# Fitting a helical minibinder to a DUF3211 protein

The exposed face of a β-sheet is an awkward thing to bind. At this site on a DUF3211 domain-containing protein from Sulfolobaceae, hydrophobic side chains lie among hydroxyls and carboxylates, with loops along the border. A partner has to cover the greasy patches while compensating any polar group that it cuts off from water.

Here the partner was a helical minibinder of 92 residues. All the structures and binding effects that follow were computed, and none was measured.

Target sequence: MEITFSTQHNIQALAKILSDPIFTLYKILGAETVSVNGNEFDALISLGVTSLILHGTVYVGNNKVSYKFYSVGTQKGEGGVLEFDLFKEGEIRLIVEFEGRFASFIKFSLRRKIEKNIKRFDEEVRLERIKRKI

Starting binder: HPYTPRDRRQTDRAERQLAAVNARMVARLRRSDDPDELTRAHGRYARASARLIRRIRSPRRKQVQIRLLFRRARGHEATIDEVRARAEARRQ

Predicted starting complex, target first:
């Protein structure tokens, strides 16, 4: 699943901010709680009547930020990827993949959260840049 | 936002229930040598735990329980992996 949206922020600021699981999982995925240890994270995301429990790792590449994760307490191999492609200035291409028993419902629910939250993305990044002095 | 005596009682109950759910999962991990049964039971454990955590009315206590859930789940998964490895070794 792919969502493309515009941004006024430069690639360097975006890479630094989007690579922080505290910002990205709370502000983009609407996580209820996030815990971070190094480049690893744990997250609880409410999807209405159910919850998504994730453990994962964030990777920073060349103009790319990737979150790779699996579902805790589910069948082996259930999990996905959240990837921000920053190669085109002024644009963010967000790729969301999920494999598992309820993958279609989970992707749909995540898409709805993301589409709601990106409406305030530039303002949230602006506030974060002020906080970090960048 | 007020943290009432009722909110405290609900949170206390949820935490007791979380401990009980974990104790039952640990007991099952000790009794069973069937890794597929344990994987299914662990799925039930995780879902029940997530529901109980959502009932916690204290933000701080909720964060503590979420961190504890992930630590416990990692331990359970490691045990299930050990059970699976032993089952594989017995076939050889």

Each mutant was built from the working design, meaning the best design up to that point, and was compared with it. Substitutions were always in the binder.

## 1. K62R

Binder K62, on helix 3, formed a salt bridge with target E32. After the change to arginine, predicted affinity stayed about level with that of the starting design.

R62 rested against target T33 and no longer made the bridge, which suggests that this charge pair was dispensable. The substitution was not kept.

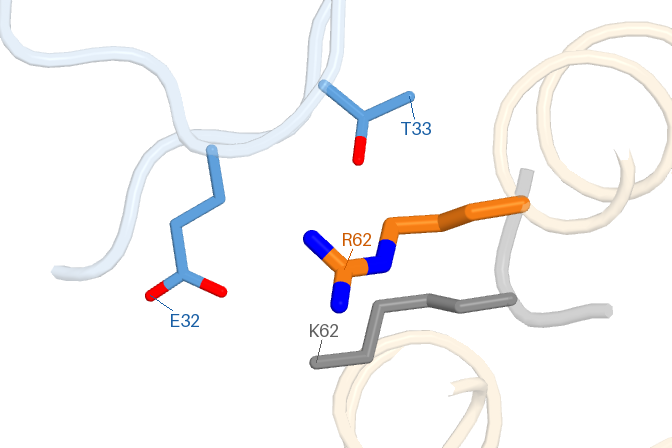
K62R beside target E32 and T33, with the old side chain in gray, the new one in orange and target residues in blue. Each close-up shows one of several predicted models, with close polar atoms joined by dashes; some don't hold up in repeat predictions, and the text doesn't count them.

## 2. F70Y

Binder F70, on helix 3, lay against target D42, I53, L54 and V72. Giving its ring a hydroxyl seemed to help greatly in the model.

The tyrosine touched D42, H55 and the target's own Y70, while binder R54 gained contact with target E32. A ring with a polar tip probably suited this mixed surface better than a purely hydrophobic one. F70Y entered the working design.

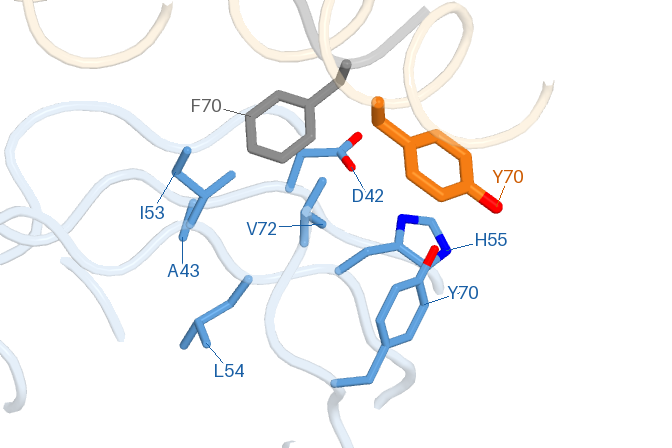
F70Y among target residues including D42, I53, H55 and Y70.

## 3. R47N

Binder R47, on helix 2, had no stable contact with the target. For asparagine in its place, the predicted outcome was a large loss of affinity.

N47 only grazed target T50. The binder shifted, and its Y70 lost contact with target D42 and Y70. That displacement may account for the loss, although the contacts do not explain why it happened. R47 stayed.

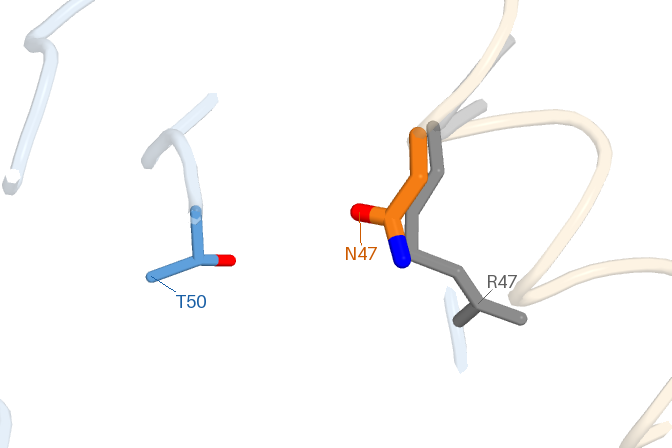
R47N near target T50.

## 4. I66A

Binder I66, a helical turn from the new tyrosine, pressed against target T33 and D42. With alanine there, computed binding was much tighter.

A66 still touched target T33, which now also formed a hydrogen bond with binder Y70. Binder R54 left target E32 and L44 and hydrogen-bonded to target S51 and the backbone of T50. Removing bulk plausibly let the helices settle where these polar groups could meet. The working design now carried I66A/F70Y.

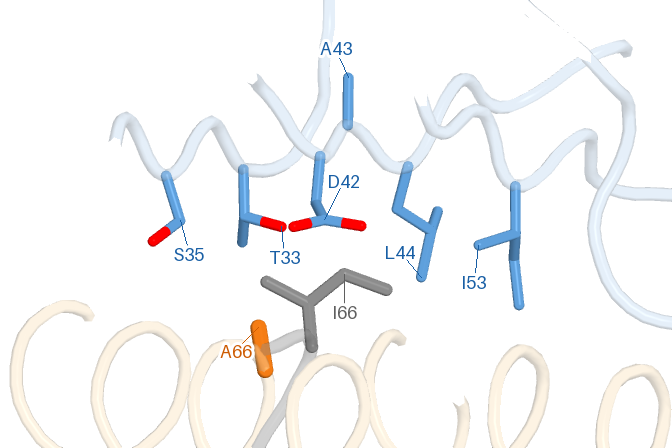
I66A with target T33, D42, L44 and their neighbors.

## 5. R54W

From helix 2, binder R54 hydrogen-bonded to target S46 and S51 and to the backbone at G48 and T50. Following its replacement by tryptophan, predicted affinity fell sharply.

The mutant could not be placed reliably on the target. A rigid indole may have been too bulky for a space that a flexible arginine could thread through. The working design was unchanged.

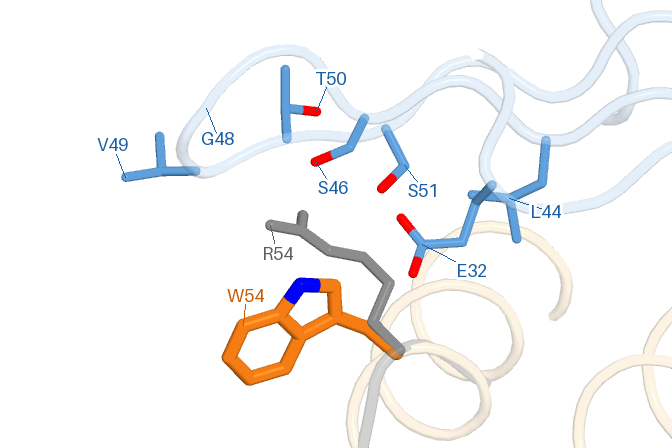
R54W laid onto the earlier design's pose, near target S46, G48, T50 and S51.

## 6. R54I/A66R/R74Y

Binder R54 bonded to the target stretch from S46 to S51, and A66 touched target T33. On helix 3, R74 formed a salt bridge with target D42 and both hydrogen-bonded to and leaned on target H55. Changing them to isoleucine, arginine and tyrosine appeared to hurt modelled binding badly.

No trustworthy complex emerged. Lost polar bonds and crowding at position 66 are both plausible causes, but this mutant could not separate them. It was dropped.

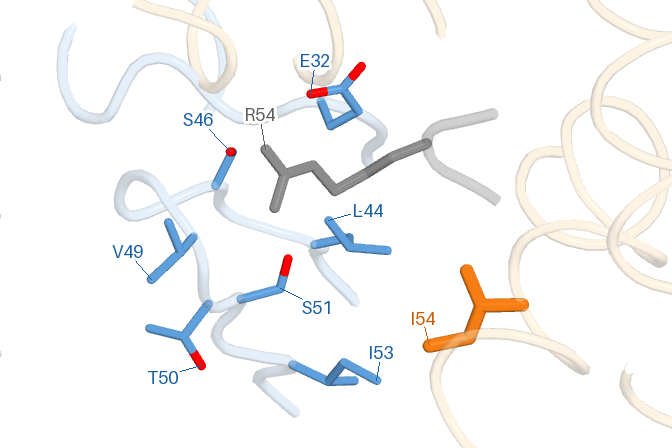
R54I laid onto the earlier design's pose, near target E32, L44, S46 and S51.

## 7. I53V/R67W/Y70M

Binder I53, on helix 2, touched target L44, and R67, on helix 3, brushed target S35. Binder Y70 lay across target S35, D42, A43 and I53, hydrogen-bonding to T33 and the L44 backbone. For valine, tryptophan and methionine at these positions, the prediction was a large loss of affinity.

V53 and W67 made only marginal contact. M70 still lay on the sheet but formed no hydrogen bonds, and binder R54 lost bonds to target S46 and T50. Losing the tyrosine is a likely contributor, though it was not isolated here. None of the substitutions was kept.

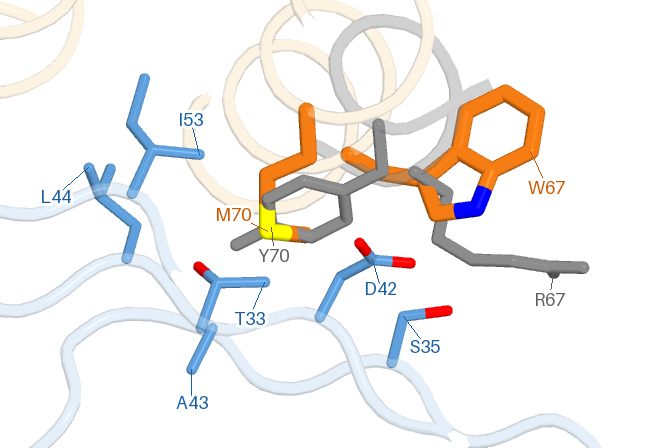
Y70M and R67W with target T33, S35, D42 and L44.

## 8. Q63I

Binder Q63, on helix 3, hydrogen-bonded to target Y26 and the backbone of V34. Far weaker binding was computed for isoleucine.

The bound arrangement became uncertain. Isoleucine cannot replace an amide's hydrogen bonds, so it probably left those target groups without a partner. Q63 was retained.

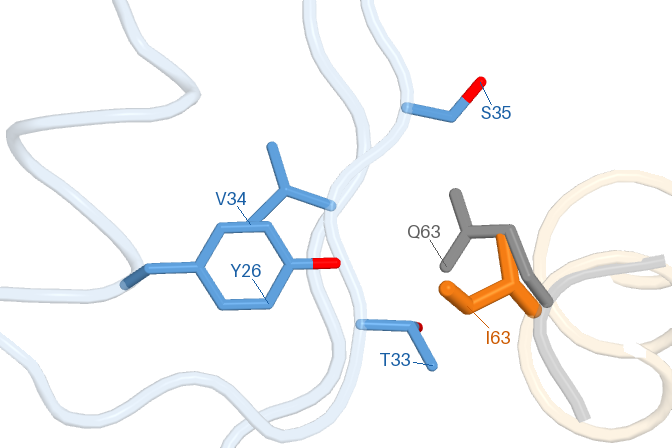
Q63I laid onto the earlier design's pose, beside target Y26, T33, V34 and S35.

## 9. N22D

Binder N22 sat on helix 1 with no lasting target contact. With aspartate there, predicted affinity was roughly maintained.

D22 did not engage the target either, which probably explains the indifference, although binder A50 picked up contact with target L44. The substitution was not carried forward.

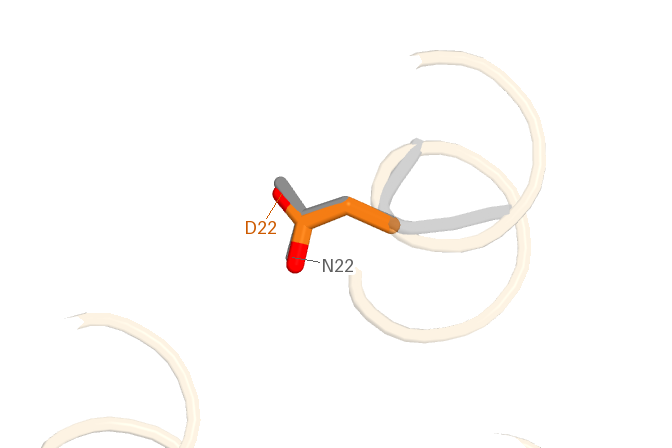
N22D, with no target residue close enough to draw.

## 10. R67T

Binder R67 made only glancing contact with target S35. Shortening it to threonine seemed to do little to modelled binding.

Both T67 and binder Q63 gained hydrogen bonds to target S35. These may merely have replaced bonds to water, an exchange that often yields little. The working design kept R67.

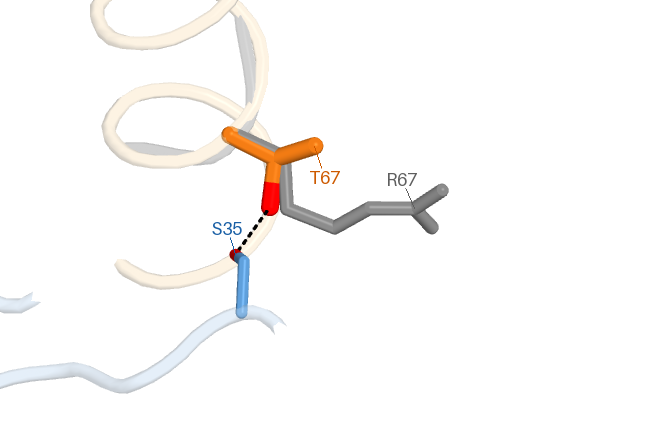
R67T beside target S35.

## 11. R54S

Binder R54, with its hydrogen bonds to target S46, G48, T50 and S51, was cut back to serine. The predicted outcome was essentially no change in affinity.

S54 hydrogen-bonded to target E32 instead. Arginine's network was apparently replaceable, so the trouble with tryptophan more likely came from its bulk or hydrophobic character. R54 remained.

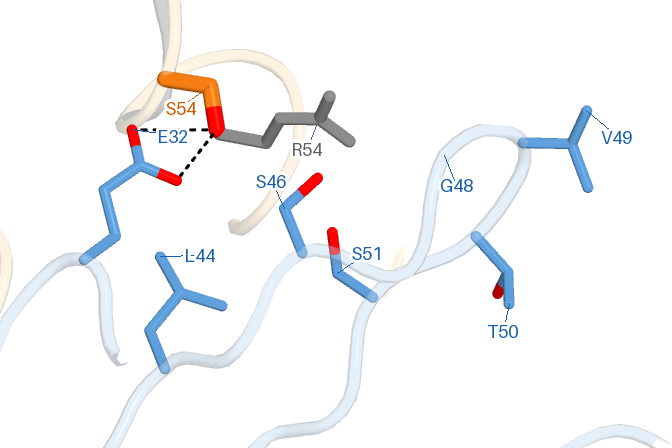
R54S among target E32, S46, G48, T50 and S51.

## 12. T39N/A66Q/Y70F

Binder T39, on helix 2, skimmed target T74 and Q75, while A66 touched target T33 and binder Y70 bonded to target T33 and L44. With asparagine, glutamine and phenylalanine in their places, computed binding was much weaker.

The binder moved, leaving N39 without a steady contact and Q66 scarcely reaching target T33. F70 covered the sheet but lacked the hydroxyl's bonds. The result fits the earlier preferences for tyrosine at 70 and a small residue at 66, without singling out either. The mutant was set aside.

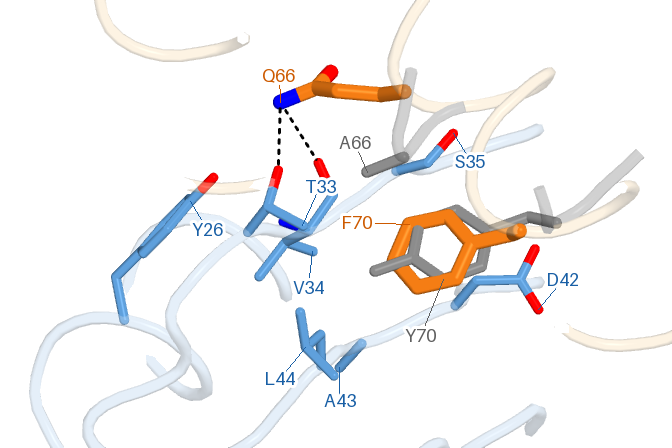
Y70F and A66Q with target T33, S35, D42 and L44.

## 13. E77F

Binder E77, on helix 3, lay against target Y70 and hydrogen-bonded to it. After the change to phenylalanine, predicted affinity dropped steeply.

The model found no dependable way to dock this mutant. The lost hydrogen bond or the added bulk could have been responsible, since phenylalanine changed both at once. E77 stayed.

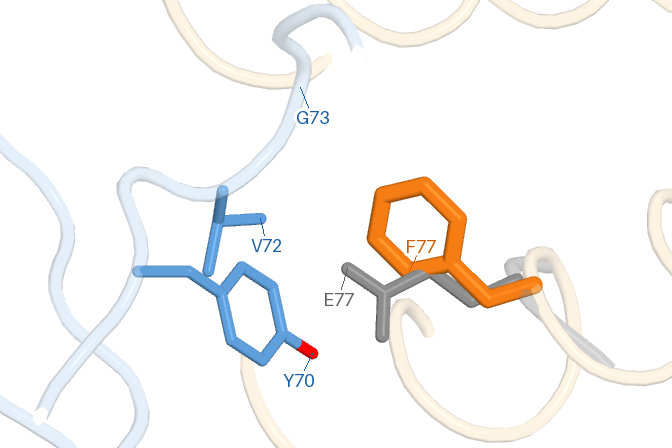
E77F laid onto the earlier design's pose, near target Y70, V72 and G73.

## 14. H42R/A50M/A66E

On helix 2, binder H42 grazed target V72 and G73, and A50 touched target I53. Binder A66 rested on target T33. Introducing arginine, methionine and glutamate seemed to do severe harm to predicted binding.

No reliable structure was obtained. Lengthening both alanines may have pushed the helices off the sheet, and E66 added negative charge near an acidic surface, but the individual effects are unknown. The combination was discarded.

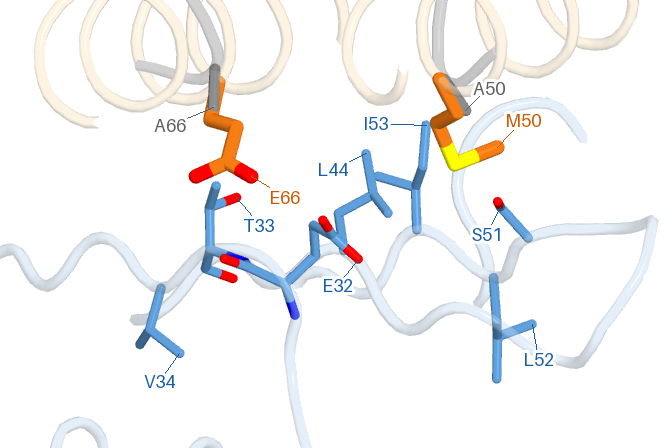
A50M and A66E laid onto the earlier design's pose, with target E32, T33, L44 and I53.

## 15. R74A

Binder R74 paired with target D42 and hydrogen-bonded to target H55. For truncation to alanine, the prediction was a large loss of affinity.

The binder's placement became unreliable. Because alanine is unlikely to clash and suits a helix well, the loss points to the missing arginine contacts. R74 was kept.

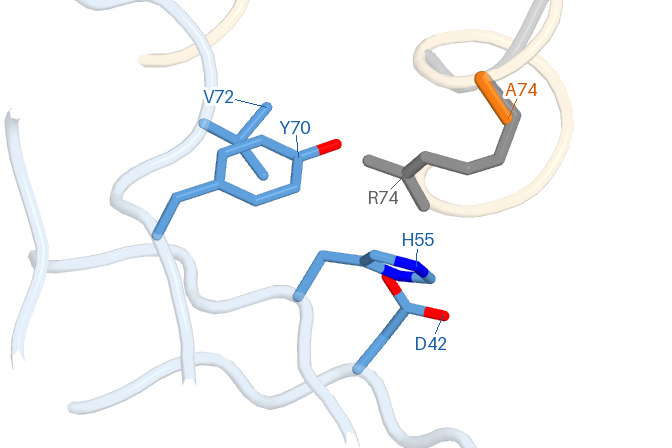
R74A laid onto the earlier design's pose, near target D42, H55, Y70 and V72.

## 16. R74F

The same arginine, which also pressed against the ring of target H55, was changed to phenylalanine. Computed binding was far weaker.

Again there was no convincing complex. Size alone apparently could not substitute for a positive, hydrogen-bonding group beside target D42 and H55. The working design stood.

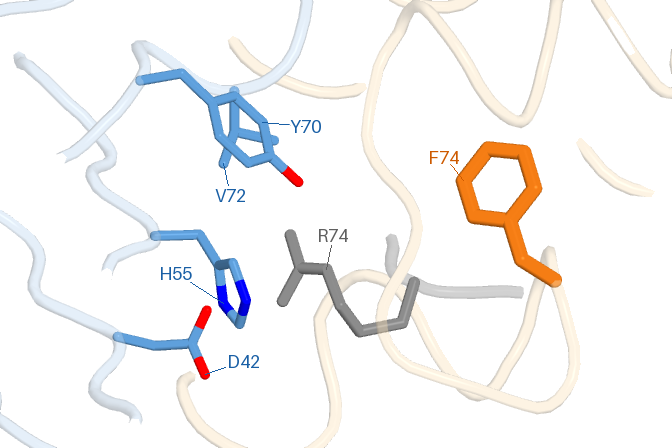
R74F laid onto the earlier design's pose, near target D42, H55, Y70 and V72.

## 17. H42Y

Binder H42 lightly touched the target loop at V72 and G73. With tyrosine there, predicted affinity decreased greatly.

Y42 reached target Q75 and K76 as the binder shifted. Binder A50 lost target I53, R54 lost its bonds to target T50 and S51, and R47 met target T74 while approaching the similarly charged target R101. The larger ring seems to have gained loop contacts at the expense of the fit on the sheet. H42 stayed.

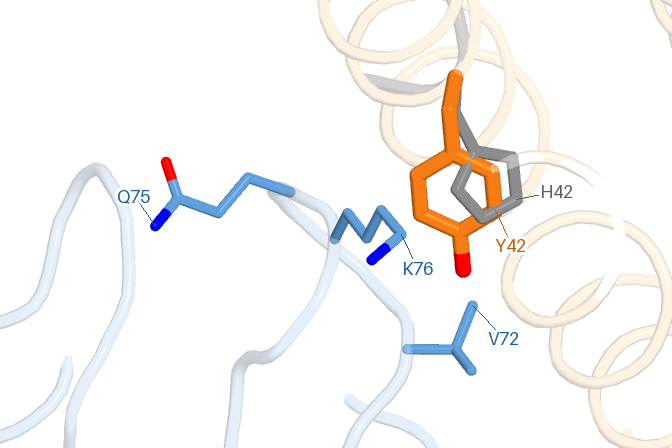
H42Y with target V72, Q75 and K76, the old binder laid onto the new pose.

## 18. A46V/R47N/E77A

Binder A46, on helix 2, only just reached target I53, V72 and G73. R47 had no steady partner, and E77 bonded to target Y70. Together, valine, asparagine and alanine at these positions seemed to help modelled binding.

V46 nestled against target S51 and I53, N47 hydrogen-bonded to the target's S51 backbone, and A77 brushed target V72 and G73. Binder H42 sat more fully on that loop, and A50 moved from target I53 to L44.

R47N alone had been strongly unfavorable, so its effect apparently depended on context. Valine may have filled a gap while the smaller residue at 77 let the binder settle, but no single substitution can take the credit. The tolerance for A77 also hints that bulk was the problem with F77. All three substitutions were kept.

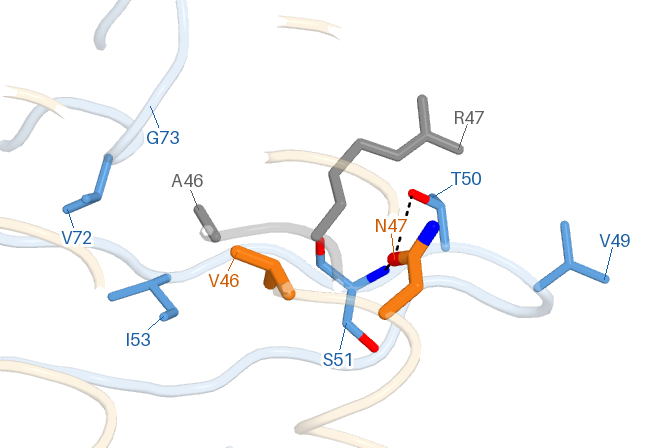
A46V and R47N with target T50, S51, I53, V72 and G73.

## What this target wants from a binder

The best design overall was A46V/R47N/I66A/F70Y/E77A. It was predicted to bind far better than the start, with a confidently modelled interface.

Final binder: HPYTPRDRRQTDRAERQLAAVNARMVARLRRSDDPDELTRAHGRYVNASARLIRRIRSPRRKQVQARLLYRRARGHAATIDEVRARAEARRQ

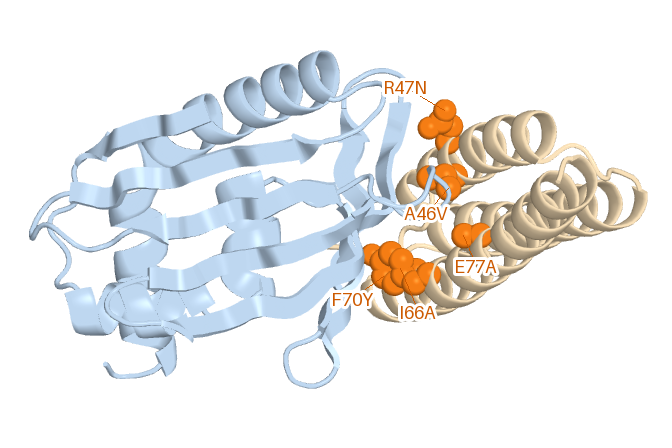
The final complex, with the target in pale blue, the binder in pale orange and side chains that differ from the start as orange spheres.

The predictions favor a helix 3 that answers the sheet's polar groups. Tyrosine at binder position 70 covers the surface while bonding to target T33 and the L44 backbone. Arginine at 74 engages target D42 and H55, and glutamine at 63 bonds to the backbone of target V34. Between them, position 66 does best when small, with alanine against target T33.

On helix 2, they favor modest hydrophobic side chains at 46, 50 and 53, covering target I53 and L44. Histidine suits position 42, and position 54 accepts a polar residue, either arginine or serine. Asparagine at 47 was favored only in the company of V46 and A77.

The predictions argue against enlarging 42, 54 or 77 to a bulky aromatic, and against stripping the polar groups from 63, 70 or 74. They also caution against valuing a hydrogen bond for its own sake, since the bonds gained with T67 left expected affinity about where it was.